# Side-chain swaps in a minibinder against a Myxococcales thioesterase

The target was a thioesterase from Myxococcales: MRRRSPTPWLHSLHTDARLRLFCLPFAGGGGAAFASWGRWMPPGVELCPVLLPGRETRLSEEPYQDMRALVVGLADGLRAALDRPYALLGYSLGATVAYELARELRRRGHAPPTRVCVVARHAPRFREREPIARLPDDAFVRALQERYNAIPPQLLAERELLDIFLPILRADFTLLERYQHEPGAPLSTPITGWYGTRDATLSRDRVAAWAEHTTAGFELVERDAGHFFHQDPQLIGDVIGRLQ

The starting binder had 74 residues: MSIEKYISLLIRAIELIAELMKEEKSSSSDDDNNVNFDPYIEFFKEYPKKLIRKIRRAENGDDDDDDDFRRAAR

The site centred on a largely hydrophobic target surface formed by Pro152, Leu155, Leu161, Ile164 and Phe165. The binder covered it with Leu16 and Leu20 from its first helix and Phe37, Tyr40, Phe43, Phe44 and Tyr47 from its second. The connecting loop reached target Asn149, Arg198 and Phe228.

All structures and outcomes described here were predicted by a model, and none was tested experimentally. Each variant was made from the best binder so far, the incumbent, and compared with it.

## Tyrosine in place of Phe37, proline in place of Asp38, leucine in place of Ala73

These swaps weakened predicted binding, and the variant could not be placed reliably on the target. Binder Phe37 had rested on target Pro152, while binder Asp38 had hydrogen-bonded to target His230 and Gln231. Proline cannot supply those side-chain bonds, a plausible cost, although its effect was not isolated.

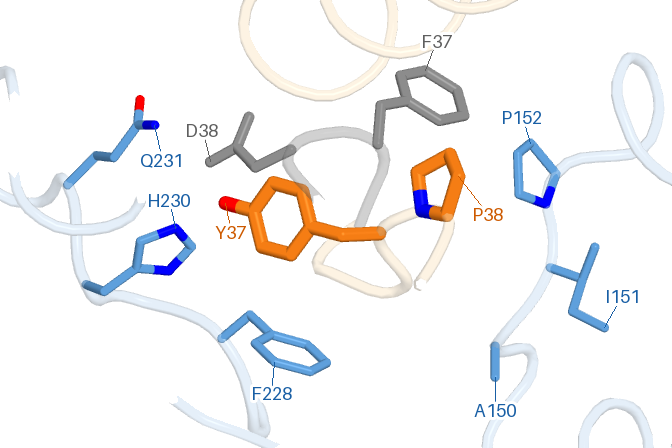
Tyrosine in place of Phe37 and proline in place of Asp38, overlaid on the earlier pose near target Pro152, His230 and Gln231, with old side chains gray, new ones orange and target residues blue. Each close-up shows one of several predicted models, with close polar atoms joined by dashes; the text counts only contacts that most of the models share.

## Serine in place of Val35, alanine in place of Pro48

This variant was predicted to be a far better binder and became the incumbent. Binder Val35 had packed against target Ile151 and Pro152, whereas serine only grazed target His230 and Gln231. The loop also lost its packing on target Arg198 and its hydrogen bond to target Asn149, so the contacts did not explain the gain. Binder position 48 made no steady contact, but replacing a proline there may have regularized the second helix.

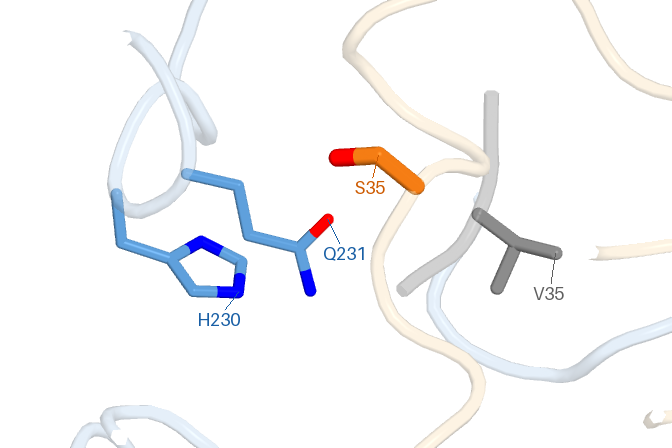
Serine in place of Val35 near target His230 and Gln231, with the old binder overlaid on the new pose.

## Aspartate in place of Asn33, leucine in place of Tyr47, valine in place of Ala72

In the model, these swaps made for an essentially unchanged binder and were not kept. Leucine packed against target Ile164 as binder Tyr47 had, suggesting that this contact did not require an aromatic ring. Binder position 33 lost only marginal contacts.

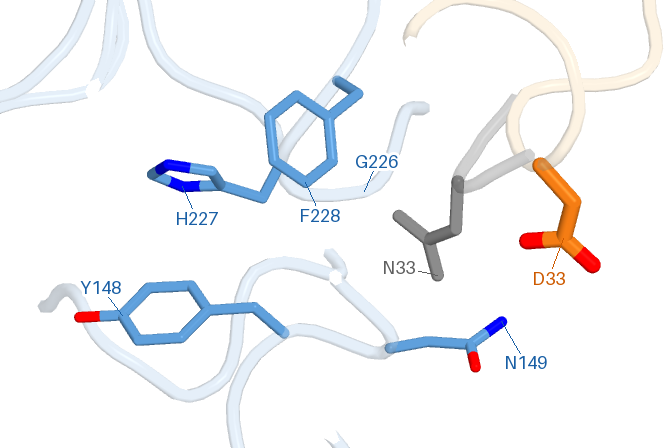
Aspartate in place of Asn33, near target Gly226, His227 and Phe228.

## Threonine in place of Glu42, lysine in place of Arg70

Predicted recognition of the target roughly equalled that of the incumbent, which stayed. Threonine preserved the contact with target Ala32 and added target Glu56, while lysine gave up a glancing contact with target Glu62. The charge at binder position 42 appeared dispensable.

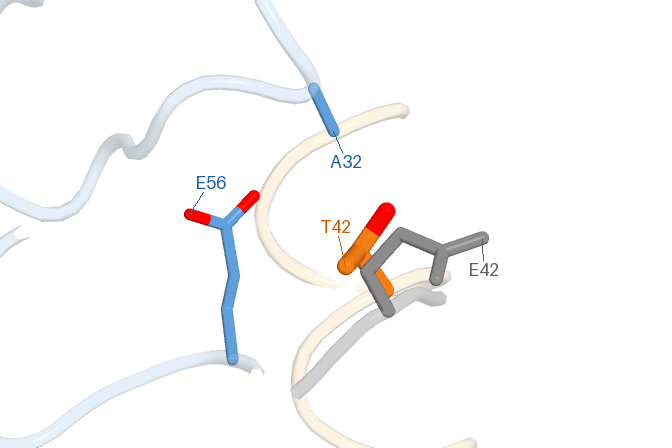
Threonine in place of Glu42, beside target Ala32 and Glu56.

## Tryptophan in place of Asp32, methionine in place of Tyr40, asparagine in place of Arg71

With these swaps, the complex was computed to be about as stable as before, and none was retained. Methionine lost the tyrosine's hydrogen bond to the backbone of target Ala150 but still covered target Pro152, Leu155 and Phe165. Hydrophobic packing may have sufficed, although the tryptophan's new contacts with target Phe229, Gln231 and Asp232 could have masked a loss.

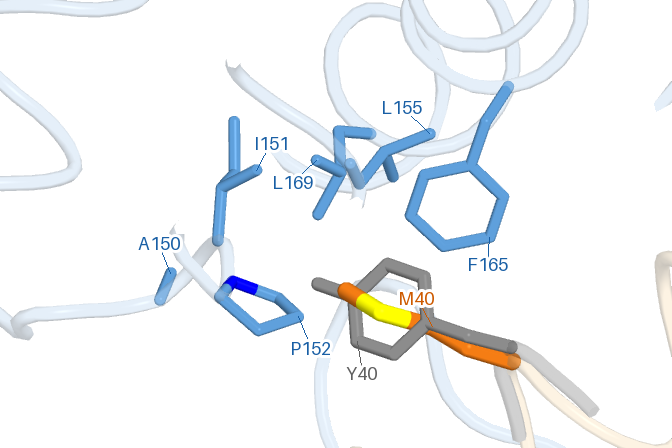
Methionine in place of Tyr40, among target Ala150, Pro152, Leu155 and Phe165.

## Serine in place of Asn34, leucine in place of Glu42, glutamine in place of Tyr47

Introducing these swaps was predicted to weaken binding greatly. Serine lost a hydrogen bond to target Asn149, leucine stayed on target Ala32, and glutamine lay against target Leu59 instead of Ile164. Since leucine had been tolerated at binder position 47, the loss of hydrophobic cover there was a reasonable suspect.

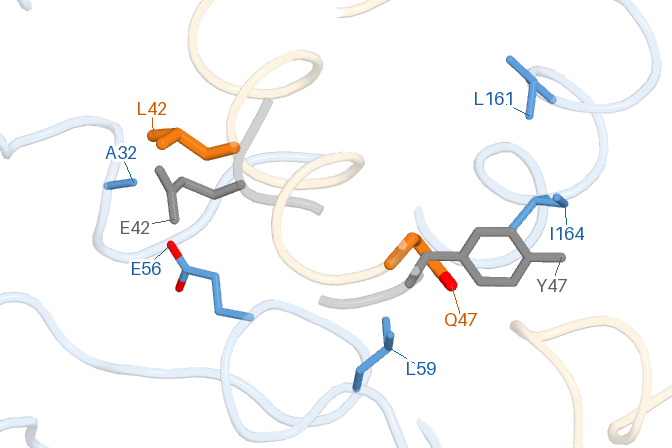
Glutamine in place of Tyr47 and leucine in place of Glu42, near target Ala32, Leu59 and Ile164.

## Tyrosine in place of Phe37, glutamate in place of Tyr40, serine in place of Phe69

This combination sharply weakened modelled binding and left no dependable pose. Binder Tyr40 had lain against target Pro152, Leu155 and Phe165. Burying a carboxylate there would probably carry a desolvation cost that methionine had avoided, though the other swaps may have contributed.

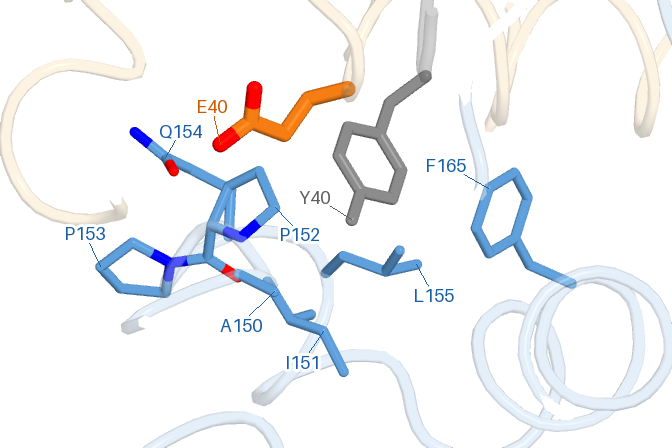
Glutamate in place of Tyr40, overlaid on the earlier pose near target Pro152, Leu155 and Phe165.

## Asparagine in place of Ser35, isoleucine in place of Phe43

The prediction was for a far poorer binder than the incumbent, with its placement uncertain. Binder Ser35 had made only faint contacts, but binder Phe43 had spanned target Arg55, Leu59, Ile164, Phe165 and Ile168. The shorter, branched isoleucine probably could not fill that space.

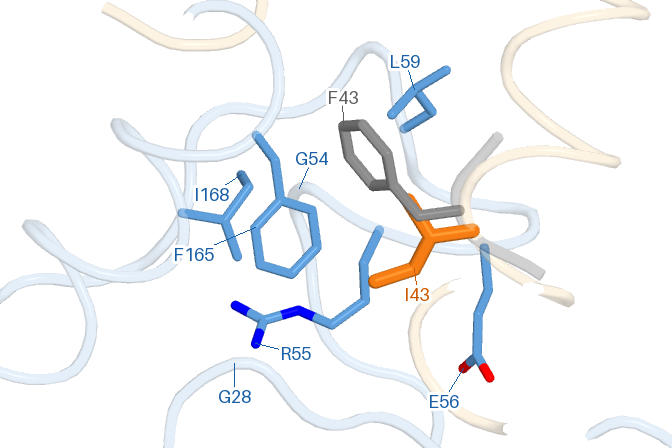
Isoleucine in place of Phe43, overlaid on the earlier pose near target Arg55, Leu59, Phe165 and Ile168.

## Lysine in place of Glu19, tyrosine in place of Leu20

This pair made for a worse binder in the model. Binder Leu20 had packed against target Pro152 and Gln154, whereas tyrosine held no steady contact, perhaps because its ring did not fit. Binder position 19 merely traded a light touch on target Gln154 for one on target Glu158.

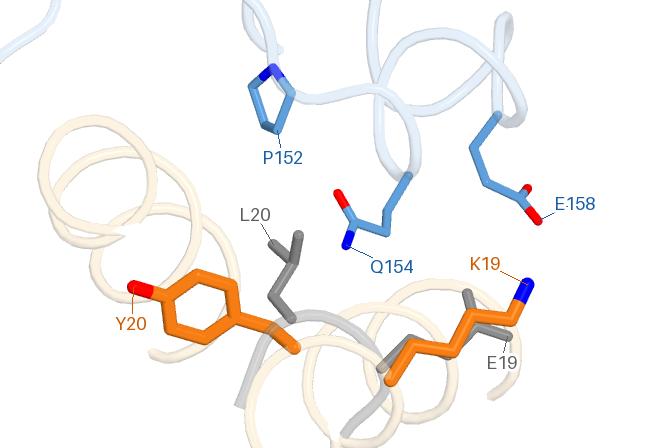
Tyrosine in place of Leu20 and lysine in place of Glu19, near target Pro152, Gln154 and Glu158.

## Glutamine in place of Asn34, leucine in place of Phe69, tyrosine in place of Ala72

Computed recognition was about equal to that of the incumbent, which remained. None of the new side chains engaged the target steadily. The hydrogen bond from binder Asn34 to target Asn149 vanished without evident cost, suggesting that it contributed little.

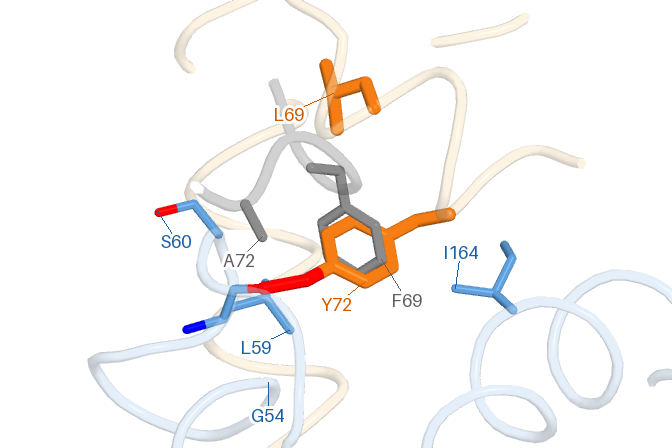
Leucine in place of Phe69 and tyrosine in place of Ala72 near target Leu59, Ser60 and Ile164, with the old binder overlaid on the new pose.

## Glutamate in place of Asp32, tyrosine in place of Phe37, leucine in place of Phe69

The complex was expected to be about as stable as before, and the swaps were dropped. Tyrosine rested on target Pro152 just as binder Phe37 had, and the other new residues made no lasting contact. This tolerance suggested that the earlier losses in variants carrying Tyr37 arose from the accompanying swaps.

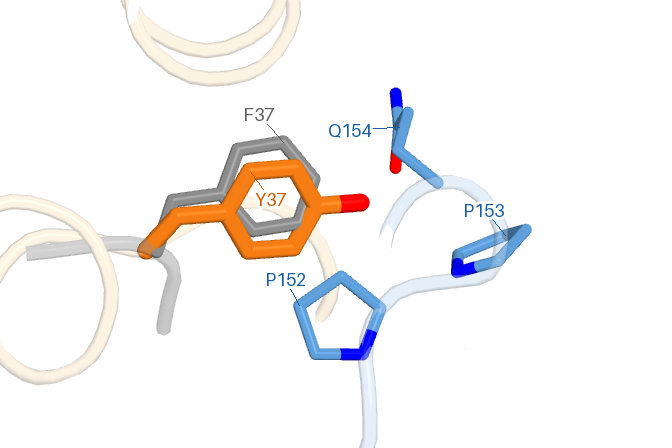
Tyrosine in place of Phe37, beside target Pro152, Pro153 and Gln154.

## Methionine in place of Phe43, leucine in place of Glu46, histidine in place of Arg70

Once these swaps were introduced, predicted binding fell steeply and no reliable arrangement emerged. Flexible methionine may have been a poor substitute for the broad ring between target Leu59 and Phe165. However, binder Glu46 had also packed against target Glu56 and Leu59, so the cause remained ambiguous.

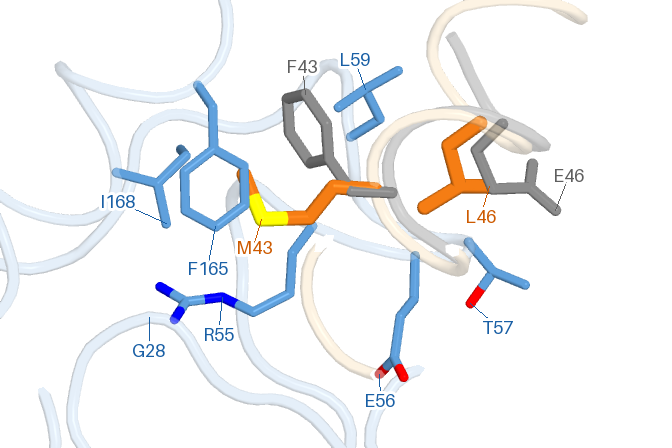
Methionine in place of Phe43 and leucine in place of Glu46, overlaid on the earlier pose near target Glu56, Leu59 and Phe165.

## Phenylalanine in place of Leu16, histidine in place of Phe44, lysine in place of Arg71

These swaps greatly weakened predicted binding and left the pose unresolved. Binder Leu16 and Phe44 had both pressed on target Leu155 and Leu161. Either added bulk at the former or polarity at the latter could have disturbed this hydrophobic cluster.

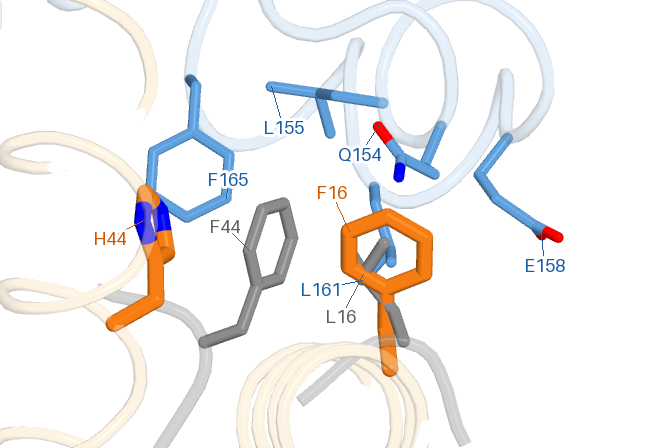
Phenylalanine in place of Leu16 and histidine in place of Phe44, near target Leu155, Leu161 and Phe165.

## Aspartate in place of Glu23, glutamate in place of Asp32, proline in place of Asn36

This variant was predicted to be a better binder and replaced the incumbent. Aspartate turned a faint contact with target Gln154 into a hydrogen bond, and the longer glutamate formed a salt bridge with target Arg198. Where binder Asn36 had only brushed the surface, proline packed against target Phe26, Ala150 and Phe228.

Binder Asn33 regained its hydrogen bond to target Asn149, and binder Ser35 bonded to the backbone of target Asn149 and Ile151. Proline may have stiffened the loop in a complementary shape, but no single swap could be credited.

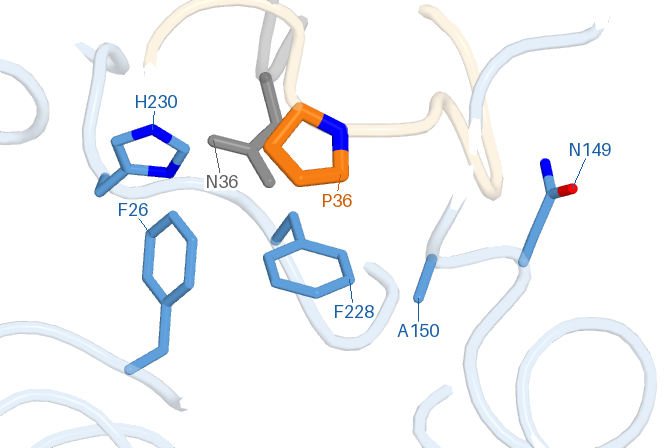
Proline in place of Asn36, among target Phe26, Ala150 and Phe228.

## Tyrosine in place of Phe44, leucine in place of Arg74

By prediction, this pair made for a far worse binder, with no trustworthy pose. Binder Arg74 had scarcely reached target Glu62, whereas binder Phe44 had sat against target Leu155, Leu161 and Phe165. As with histidine, a polar group in this nonpolar patch was the likelier problem.

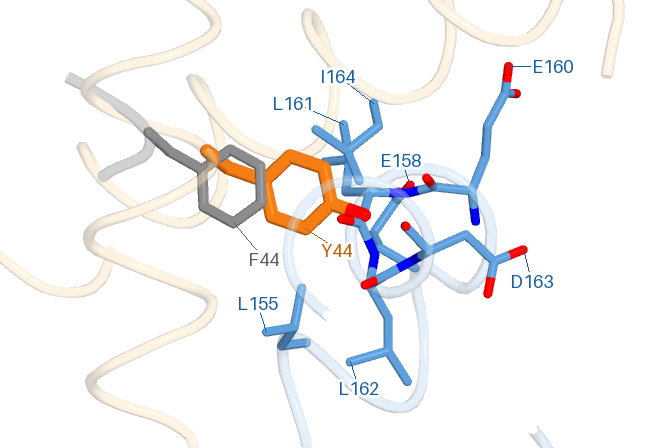
Tyrosine in place of Phe44, overlaid on the earlier pose near target Leu155, Leu161 and Ile164.

## Phenylalanine in place of Leu16, arginine in place of Glu32, isoleucine in place of Ala73

Modelled recognition stayed level with that of the incumbent, which was retained. Phenylalanine kept the leucine's contacts with target Gln154, Leu155 and Leu161, pointing to histidine at binder position 44 as the earlier liability. Arginine lost the salt bridge to target Arg198 without a net penalty.

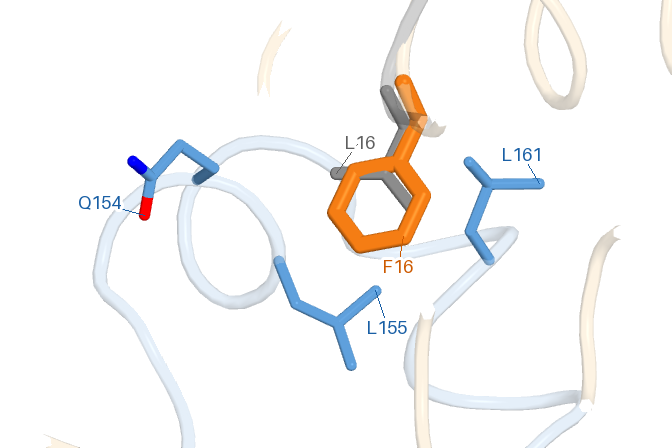
Phenylalanine in place of Leu16, beside target Gln154, Leu155 and Leu161.

## The resulting design and the preferences of the site

The best design carried aspartate in place of Glu23, glutamate in place of Asp32, serine in place of Val35, proline in place of Asn36 and alanine in place of Pro48. It was predicted to bind far better than the starting binder, through a confidently modelled interface.

Its sequence was: MSIEKYISLLIRAIELIAELMKDEKSSSSDDENNSPFDPYIEFFKEYAKKLIRKIRRAENGDDDDDDDFRRAAR

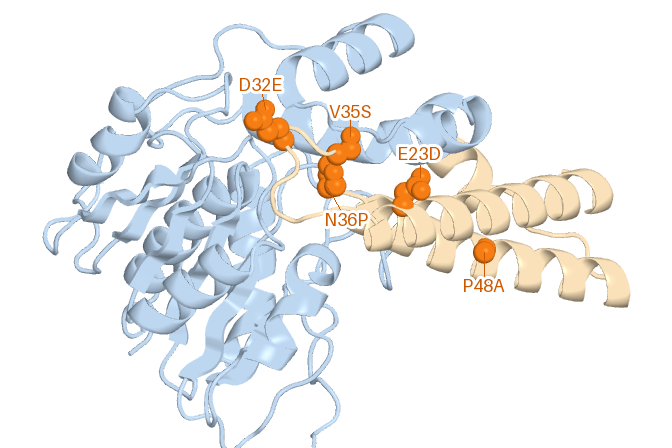
The whole final complex, with the target pale blue, the binder pale orange and side chains that differ from the start as orange spheres.

The predictions favored a hydrophobic binder face over the target surface from Pro152 to Phe165, although swaps always came in groups and each preference was therefore inferred. Binder positions 43 and 44 appeared to need phenylalanine. Position 40 accepted tyrosine or methionine, 47 tyrosine or leucine, 37 phenylalanine or tyrosine, and 16 leucine or phenylalanine.

Around this core, the predictions favored binder Ser35 with Ala48, and Pro36 with Asp23 and Glu32. Binder Lys5 and Arg12 formed salt bridges with target Glu160 but were never varied, and the third helix made little contact. The binder swaps to avoid, on this evidence, were charged or more polar side chains at 40, 44 and 47, nonaromatic ones at 43, tyrosine at 20 and proline at 38.